User: The target is a bacterial hydrogen peroxide-dependent heme synthase: MDNRYSFVGGKEGIWQVTDVRSIAGSSLDLVERVNVVNDAVAELPLDSSWVLQSFTSNVRYAMRDEVTALRAVQPVLNRSEAISAVLIPIKKTVAWWEMAQDERRAIFEEQSHHTAVGLDYLPEVARRLMHCRDLGEPFDFLTWFEFAPEHTKAFDELLVRMRASKEWEYVEREVEVRLIRDDIS
The starting design is a 70-residue minibinder: GFESFDEMFEYIFDNATSEEDAVKIFFDILNEFLEENGSEDPEAQRIVYQAEDDFFWFLLFFGPALRRRR

Predicted starting complex, target first:
């Protein structure tokens, strides 16, 4: 329940779809809205075109009395100014899932040797990373990003970096669902 | 061990001296986890894959901050 997230593409939800674009492989049907449900949705709801099921990693918030450096720089979800969002379902190739851990480690190591010319910045982009392969879903991962509209350009630059990584050579399906909601402040 | 991926990434962020060092620390943690839980155990492997995916995003977002360290 608390770690399950379902994304229902249809006519309901606070998030209005502004674009659905296939980056790789088959797309998703264009829908008017996405309903984000913090629970499982076992059957396609009436008047909906698609449903994507997922779960967050088995993460327990270890509520600490002290602030860590990482928590101090990470933006939180559900900020009132974050009226832009992007949902990105991703499926990786069989070759990725057949790699040994040492082979995947080498990919991370090679990527870590690149020094990016440019700025160290941590845009005010909050994220939720979700897994769905073990649920028998058509994708392996879902990623959710939300941010204030002024950060759209920085987010787009992040996606360029993401898609240039060696790991992205093993992505066979990627859909980009762009969303906006009404200001609720 | 760590009780959550967030706890592990907090440790890595606090202790890594570079992005390369963060990769080393991360995979050393995963290797210890597999030694303790059995490298062929399906649940241990699922946890490893999930951790690796989350680590990719950790590096994407926080790699620049790690590169500023000496």
């Amino acid at each position: 329940m608390d770690n399950r997230y379902s994304f229902v593409g249809g006519k309901e939800g606070i998030w209005q779809v502004t674009d659905v674009r296939s980056i790789a492989g088959s797309s998703l049907d264009l829908v008017e809205r996405v309903n984000v449900v913090n629970d499982a949705v076992a059957e396609l709801p009436l008047d909906s075109s698609w449903v994507l099921q997922s779960f967050t990693s088995n993460v327990r918030y270890a509520m600490r009395d002290e602030v860590t450096a990482l928590r101090a720089v990470q933006p939180v979800l559900n900020r009132s100014e974050a009226i832009s969002a992007v949902l990105i379902p991703i499926k990786k190739t069989v070759a990725w899932w057949e790699m040994a851990q040492d082979e995947r480690r080498a990919i991370f190591e090679e990527q870590s040797h690149h020094t990016a010319v440019g700025l160290d910045y941590l845009p005010e982009v909050a994220r939720r990373l979700m897994h769905c392969r073990d649920l028998g879903e058509p994708f392996d991962f879902l990623t959710w990003f939300e941010f204030a509209p002024e950060h759209t350009k920085a987010f787009d630059e992040l996606l360029v970096r993401m898609r240039a990584s060696k790991e992205w050579e093993y992505v066979e399906r990627e859909v980009e669902v762009r969303l906006i909601r009404d200001d609720i402040s | 061990g760590f009780e959550s991926f967030d706890e592990m990434f907090e440790y890595i962020f606090d202790n890594a001296t570079s992005e390369e060092d963060a990769v080393k620390i991360f995979f050393d943690i995963l290797n210890e986890f597999l030694e303790e839980n059995g490298s062929e155990d399906p649940e241990a492997q699922r946890i490893v894959y999930q951790a690796e995916d989350d680590f990719f995003w950790f590096l994407l977002f926080f790699g620049p901050a790690l590169r500023r360290r000496r």
How does it sit?

Reply: Its third helix lays F56, W57, L60 and F61 against a largely hydrophobic target surface including F145, L158 and M162. Its second helix covers target F108, and its first reaches target L70. All structures and outcomes here are computed predictions, with nothing measured in a laboratory.

User: What happens with E52S and F62V?

Reply: The pair ranks lower. Binder S52 loses the salt bridge to target R104, and V62 keeps target L70 but no longer reaches Q74. Either shortening could be responsible.

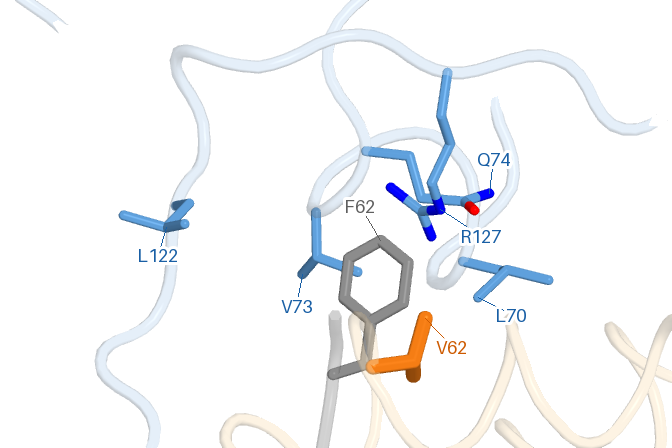
F62V near target L70 and Q74, with the old side chain gray, the new orange and target residues blue. In every panel, a dashed line is a polar contact in that particular model; the description keeps to bonds found in a majority of the models.

User: And Q50E with W57F?

Reply: This comes out ahead in the prediction and becomes the parent sequence. Binder E50 gains a hydrogen bond to target S57. F57 keeps the tryptophan's partners and adds target R127 and F141, suggesting the smaller ring fits well.

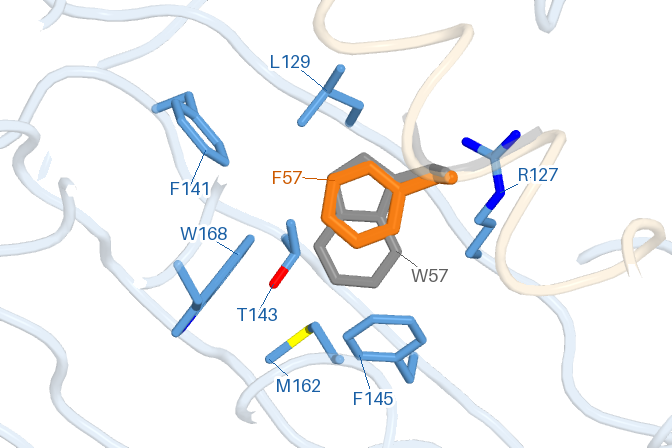
W57F among target L129, F141, F145 and M162.

User: What about E19F and E20S?

Reply: The calculation strongly disfavors them. Both glutamates lay against target S112; now F19 meets target A116, S20 has no lasting partner, and the binder shifts.

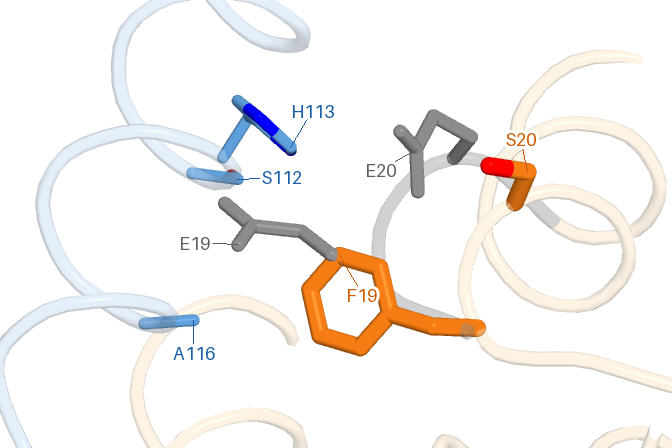
E19F and E20S beside target S112, H113 and A116.

User: How do E50M and E52Q fare?

Reply: They come out behind. Binder M50 trades its hydrogen bond to target S57 for contact with target F55. Q52 hydrogen-bonds to target Q101 and R104 but cannot form a salt bridge, and binder D28 loses its own with target R105.

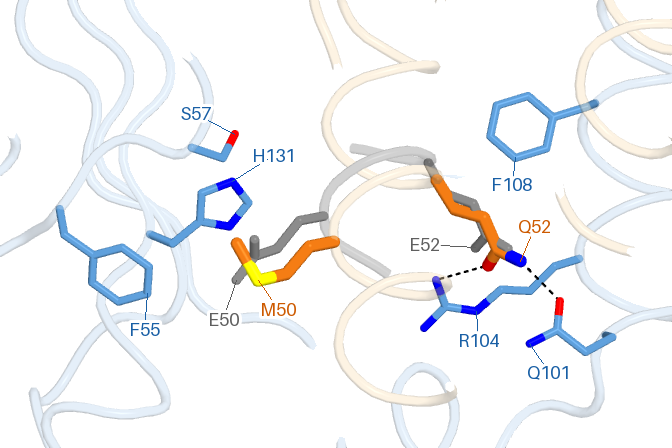
E50M and E52Q with target F55, Q101, R104 and H131.

User: Suppose the changes are E20R and F57L.

Reply: That design ranks lower. Binder R20 leaves target S112 and H113 to pair with E109. L57 retains only target R127, so leucine may fill the aromatic pocket poorly.

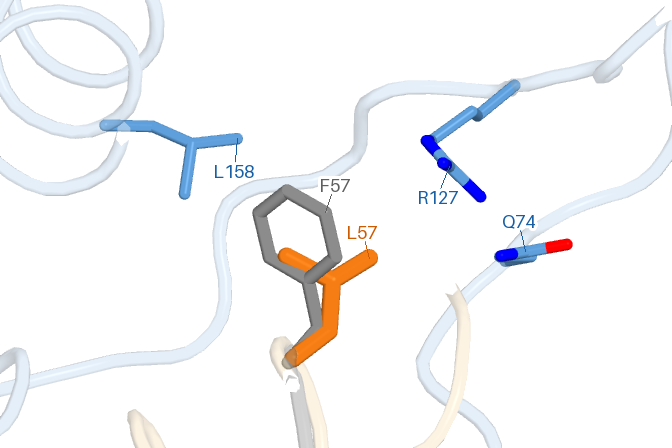
F57L near target R127 and L158, with the old binder overlaid on the new pose.

User: What do F9W and L30S do?

Reply: They are disfavored by the calculation. Both original residues only grazed the target. S30 hydrogen-bonds to target Q101, but W9 finds no stable contact, and the binder moves, pulling E10 and F13 off target L70.

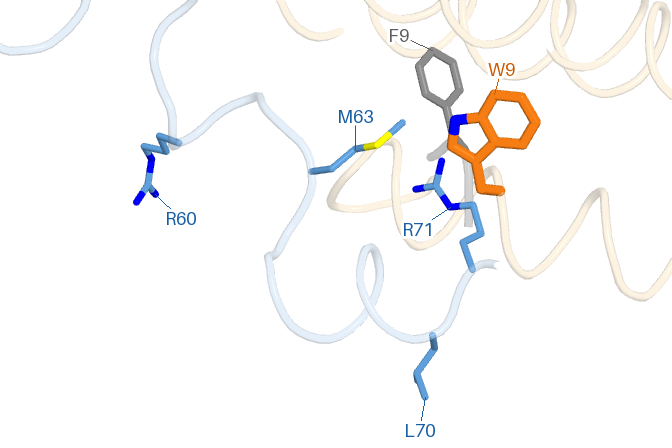
F9W near target R60, M63 and L70.

User: And L30E with E52D?

Reply: Together they rank far lower. Binder E30 bonds with target Q101 and R105, while D52 preserves the salt bridge to target R104. Those contacts do not explain the drop, though the first helix again loses target L70.

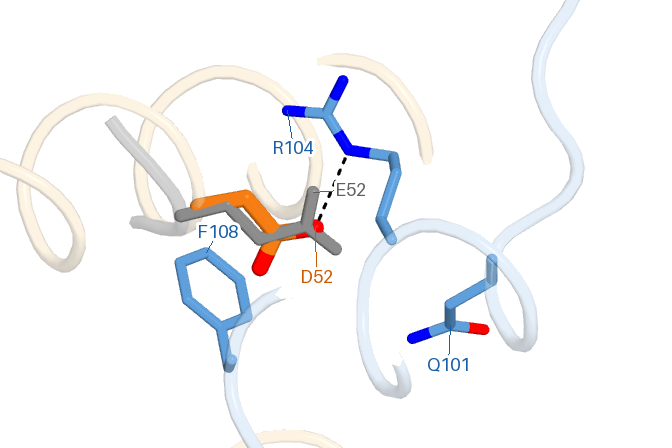
E52D beside target Q101, R104 and F108.

User: What about F9L and D54E?

Reply: The prediction is essentially level, so the parent sequence stays. Binder position 9 still brushes target L70, and position 54 still rests on target L129.

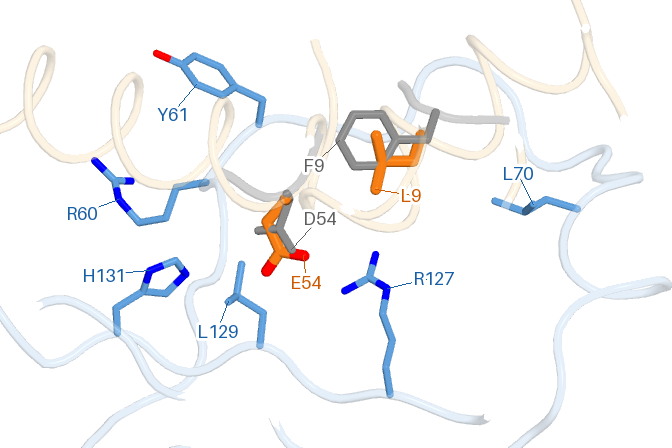
D54E and F9L with target L70, L129 and H131.

User: How does a round with Y49D and E52D go?

Reply: It is favored by the calculation, and both changes carry forward. Binder D49 gives up tyrosine's hydrogen bond to the target W97 backbone but forms salt bridges with target R104 and R133. D52 keeps R104 and hydrogen-bonds to target Q101. Acidic side chains plausibly suit these arginines.

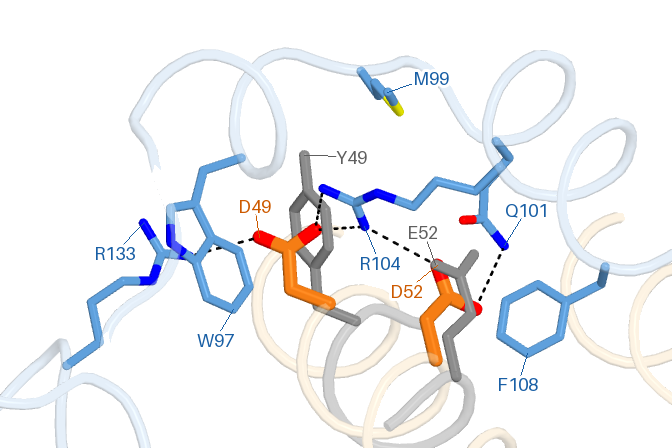
Y49D and E52D with target W97, Q101, R104 and R133.

User: Then E19D and D49S?

Reply: They come out far behind. Binder S49 replaces both salt bridges with a hydrogen bond to target R104, and D19 scarcely reaches target S112. Lost charge pairing is a likely cause, though untested alone.

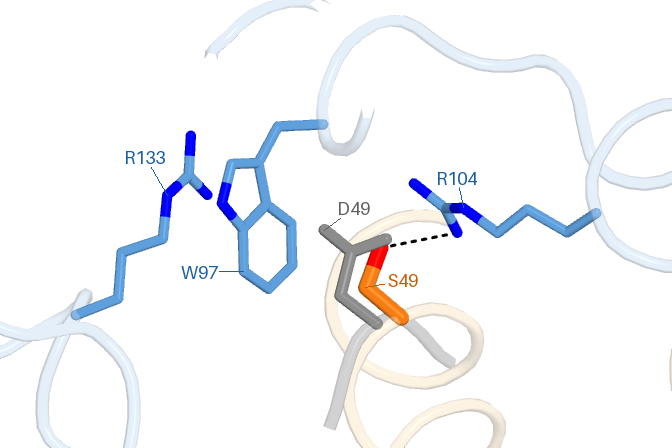
D49S beside target W97, R104 and R133.

User: What of L30I, V48S, D54E and F61L?

Reply: The ranking holds about steady, and none is kept. Binder I30 touches target Q101, S48 hydrogen-bonds to it, and E54 gains a salt bridge with target R127. L61 loses target V125 and F145, so gains and losses may cancel.

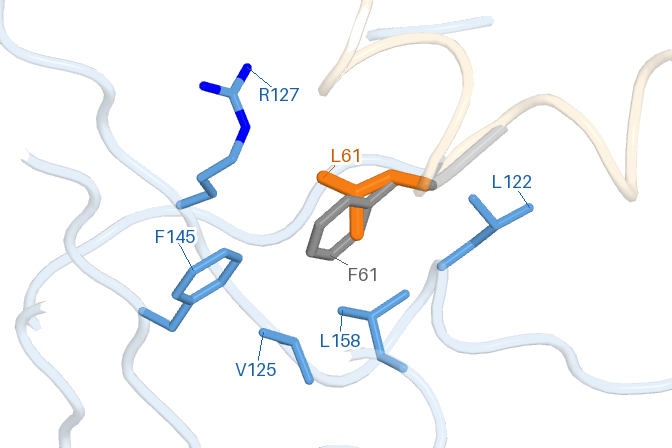
F61L among target V125, R127, F145 and L158.

User: And E50Q with D52Q?

Reply: These roughly tie with the parent sequence, which stays. Binder Q50 loses the hydrogen bond to target S57 but removes a negative charge near target D134. Q52 hydrogen-bonds to target Q101 and R104, suggesting its charge is dispensable with D49 present.

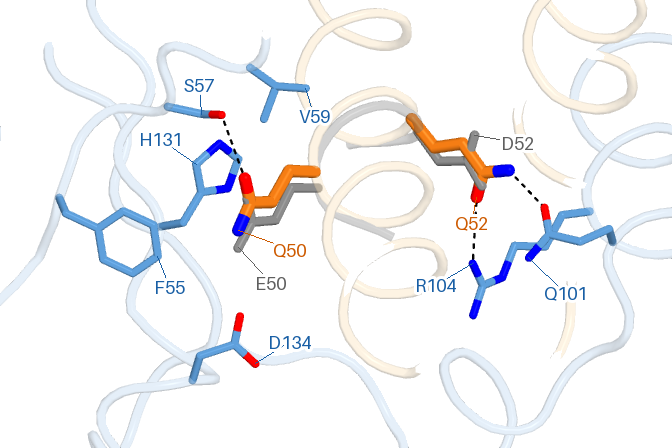
E50Q and D52Q with target S57, Q101, R104 and D134.

User: How about S4G, E7Q, E20D and L60F?

Reply: That set ranks much lower. Binder positions 4 and 7 remain peripheral, D20 hydrogen-bonds to target S112 and H113, and F60 adds target Q111 to leucine's partners. Binder E10 loses target L70, but the contacts reveal no clear cause.

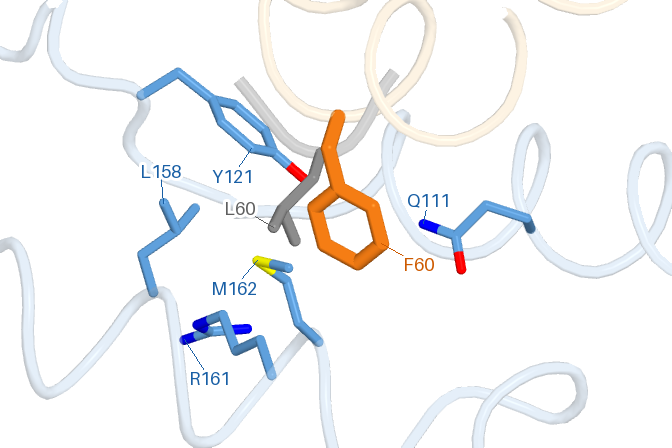
L60F near target Q111, L158, R161 and M162.

User: What happens with F13Y, E50M, D52Q and D54E?

Reply: The combination ranks higher and becomes the parent sequence. Binder Y13 keeps target A69 and L70, M50 lies on target F55 and H131 without a charge near D134, and Q52 bonds to target Q101 and R104. E54 takes over position 50's hydrogen bond to target S57. M50 and Q52 came out behind earlier, without D49 or E54, so context seems to matter.

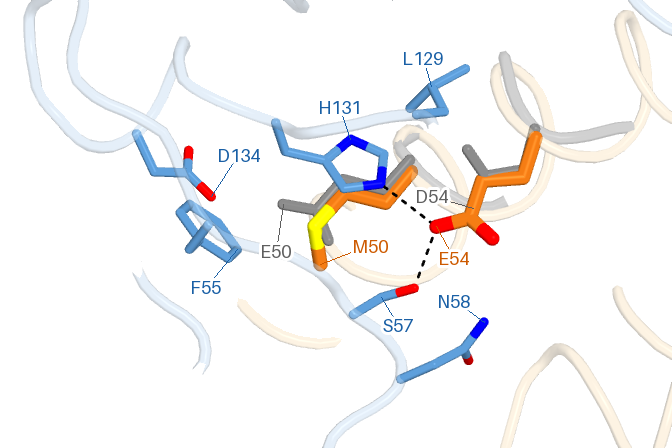
E50M and D54E with target F55, S57, L129 and H131.

User: And E7I, E54S, F57L and F58G?

Reply: They are heavily disfavored, and no reliable placement emerges. Binder E7 was marginal, but E54 bonded to target S57 and H131, F57 filled the aromatic pocket, and F58 covered target L70. Shrinking these probably removes too much, and glycine may destabilize the helix.

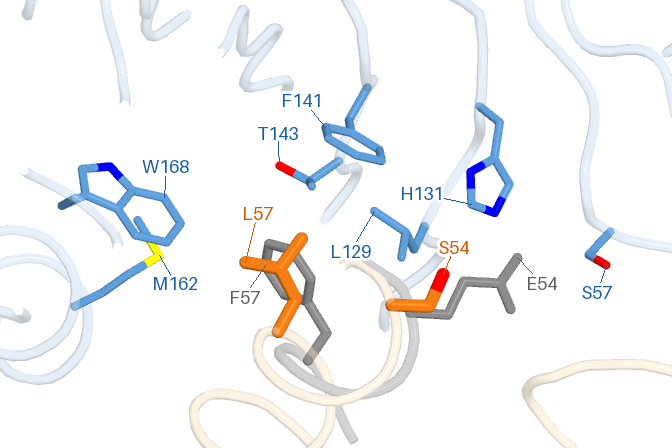
F57L and E54S with target S57, H131, F141 and W168.

User: What do E10R and P64Y do?

Reply: They fall far behind in the prediction. Binder R10 loses the salt bridge to target R64, which it would likely repel, and the hydrogen bond to target T68. Y64 leaves target D120 and only skims G118 and L119.

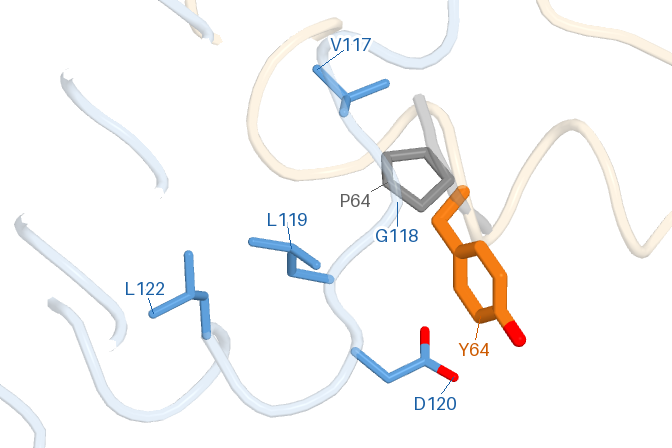
P64Y beside target G118, L119 and D120.

User: What about Q52E and F56N?

Reply: The ranking drops sharply. Binder E52 restores a salt bridge with target R104, but N56 loses target M162, S165 and W168, despite hydrogen-bonding to E167. Since earlier parent sequences carried E52, the missing ring is the likelier cause.

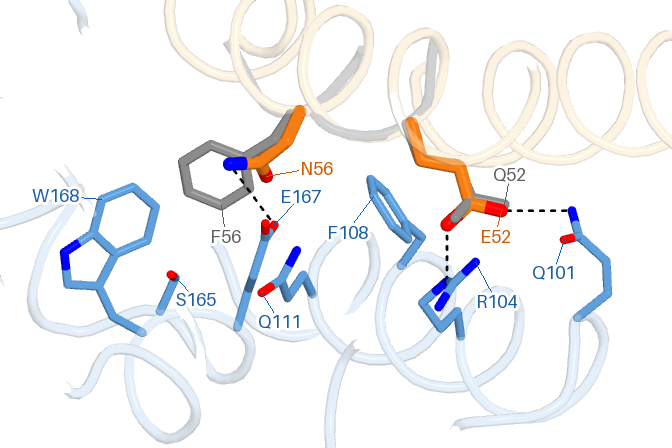
F56N and Q52E with target R104, F108, E167 and W168.

User: And E7D, D28E, L60R and F61I?

Reply: The calculation puts these far behind. Binder D7 stays peripheral, and E28 loses the salt bridge to target R105. R60 keeps only target M162, while I61 loses target F145 and L158. A positive charge probably fits poorly on this hydrophobic patch beside target R161.

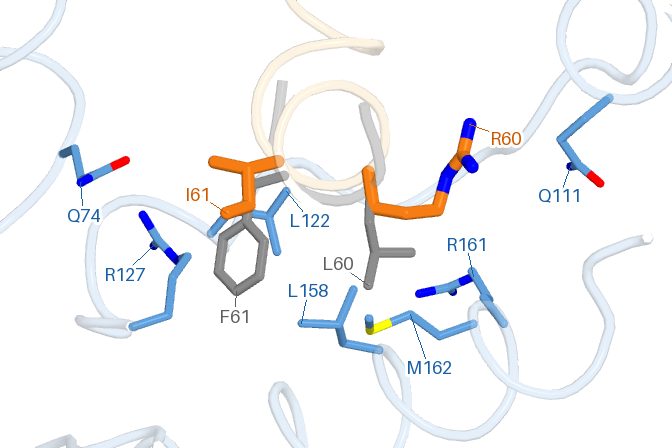
F61I and L60R near target R127, L158, R161 and M162.

User: Which design is best overall?

Reply: The one from round 14, which ranks far higher than the start and has a confidently predicted interface. It carries F13Y, Y49D, Q50M, E52Q, D54E and W57F: GFESFDEMFEYIYDNATSEEDAVKIFFDILNEFLEENGSEDPEAQRIVDMAQDEFFFFLLFFGPALRRRR

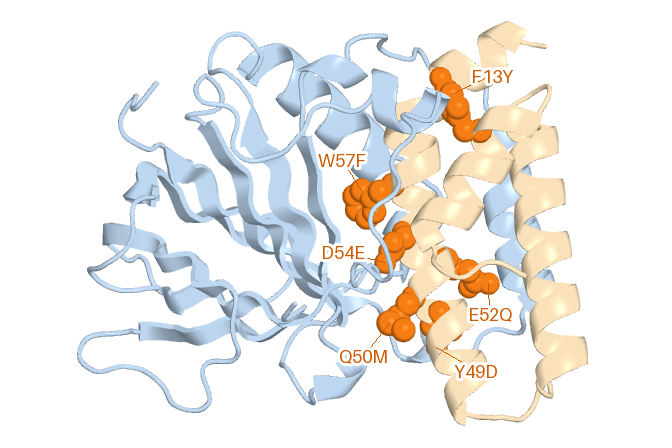
The final complex, with the target pale blue, the binder pale orange and side chains differing from the start as orange spheres.

User: What does this target want from a binder?

Reply: The predictions favor a hydrophobic center, though no change was tested alone. That means phenylalanine at binder 56 against target F108 and W168, another at 57 among target F141, F145 and M162, and L60 and F61 over target L158.

Around it, they favor binder D49 between target R104 and R133, D28 facing target R105, and E10 beside target R64. Binder 52 can be a neutral hydrogen-bonding residue when D49 is present, and M50 with E54 suits the surface around target H131. Binder Y13, F58 and F62 cover target L70.

The calculations argue against combinations that strip the rings from binder 56 or 57, put arginine at 10 or 60, replace the glutamates at 19 and 20, or pull the first helix off target L70. Extra polar contacts at the edge do not appear to make up for those losses.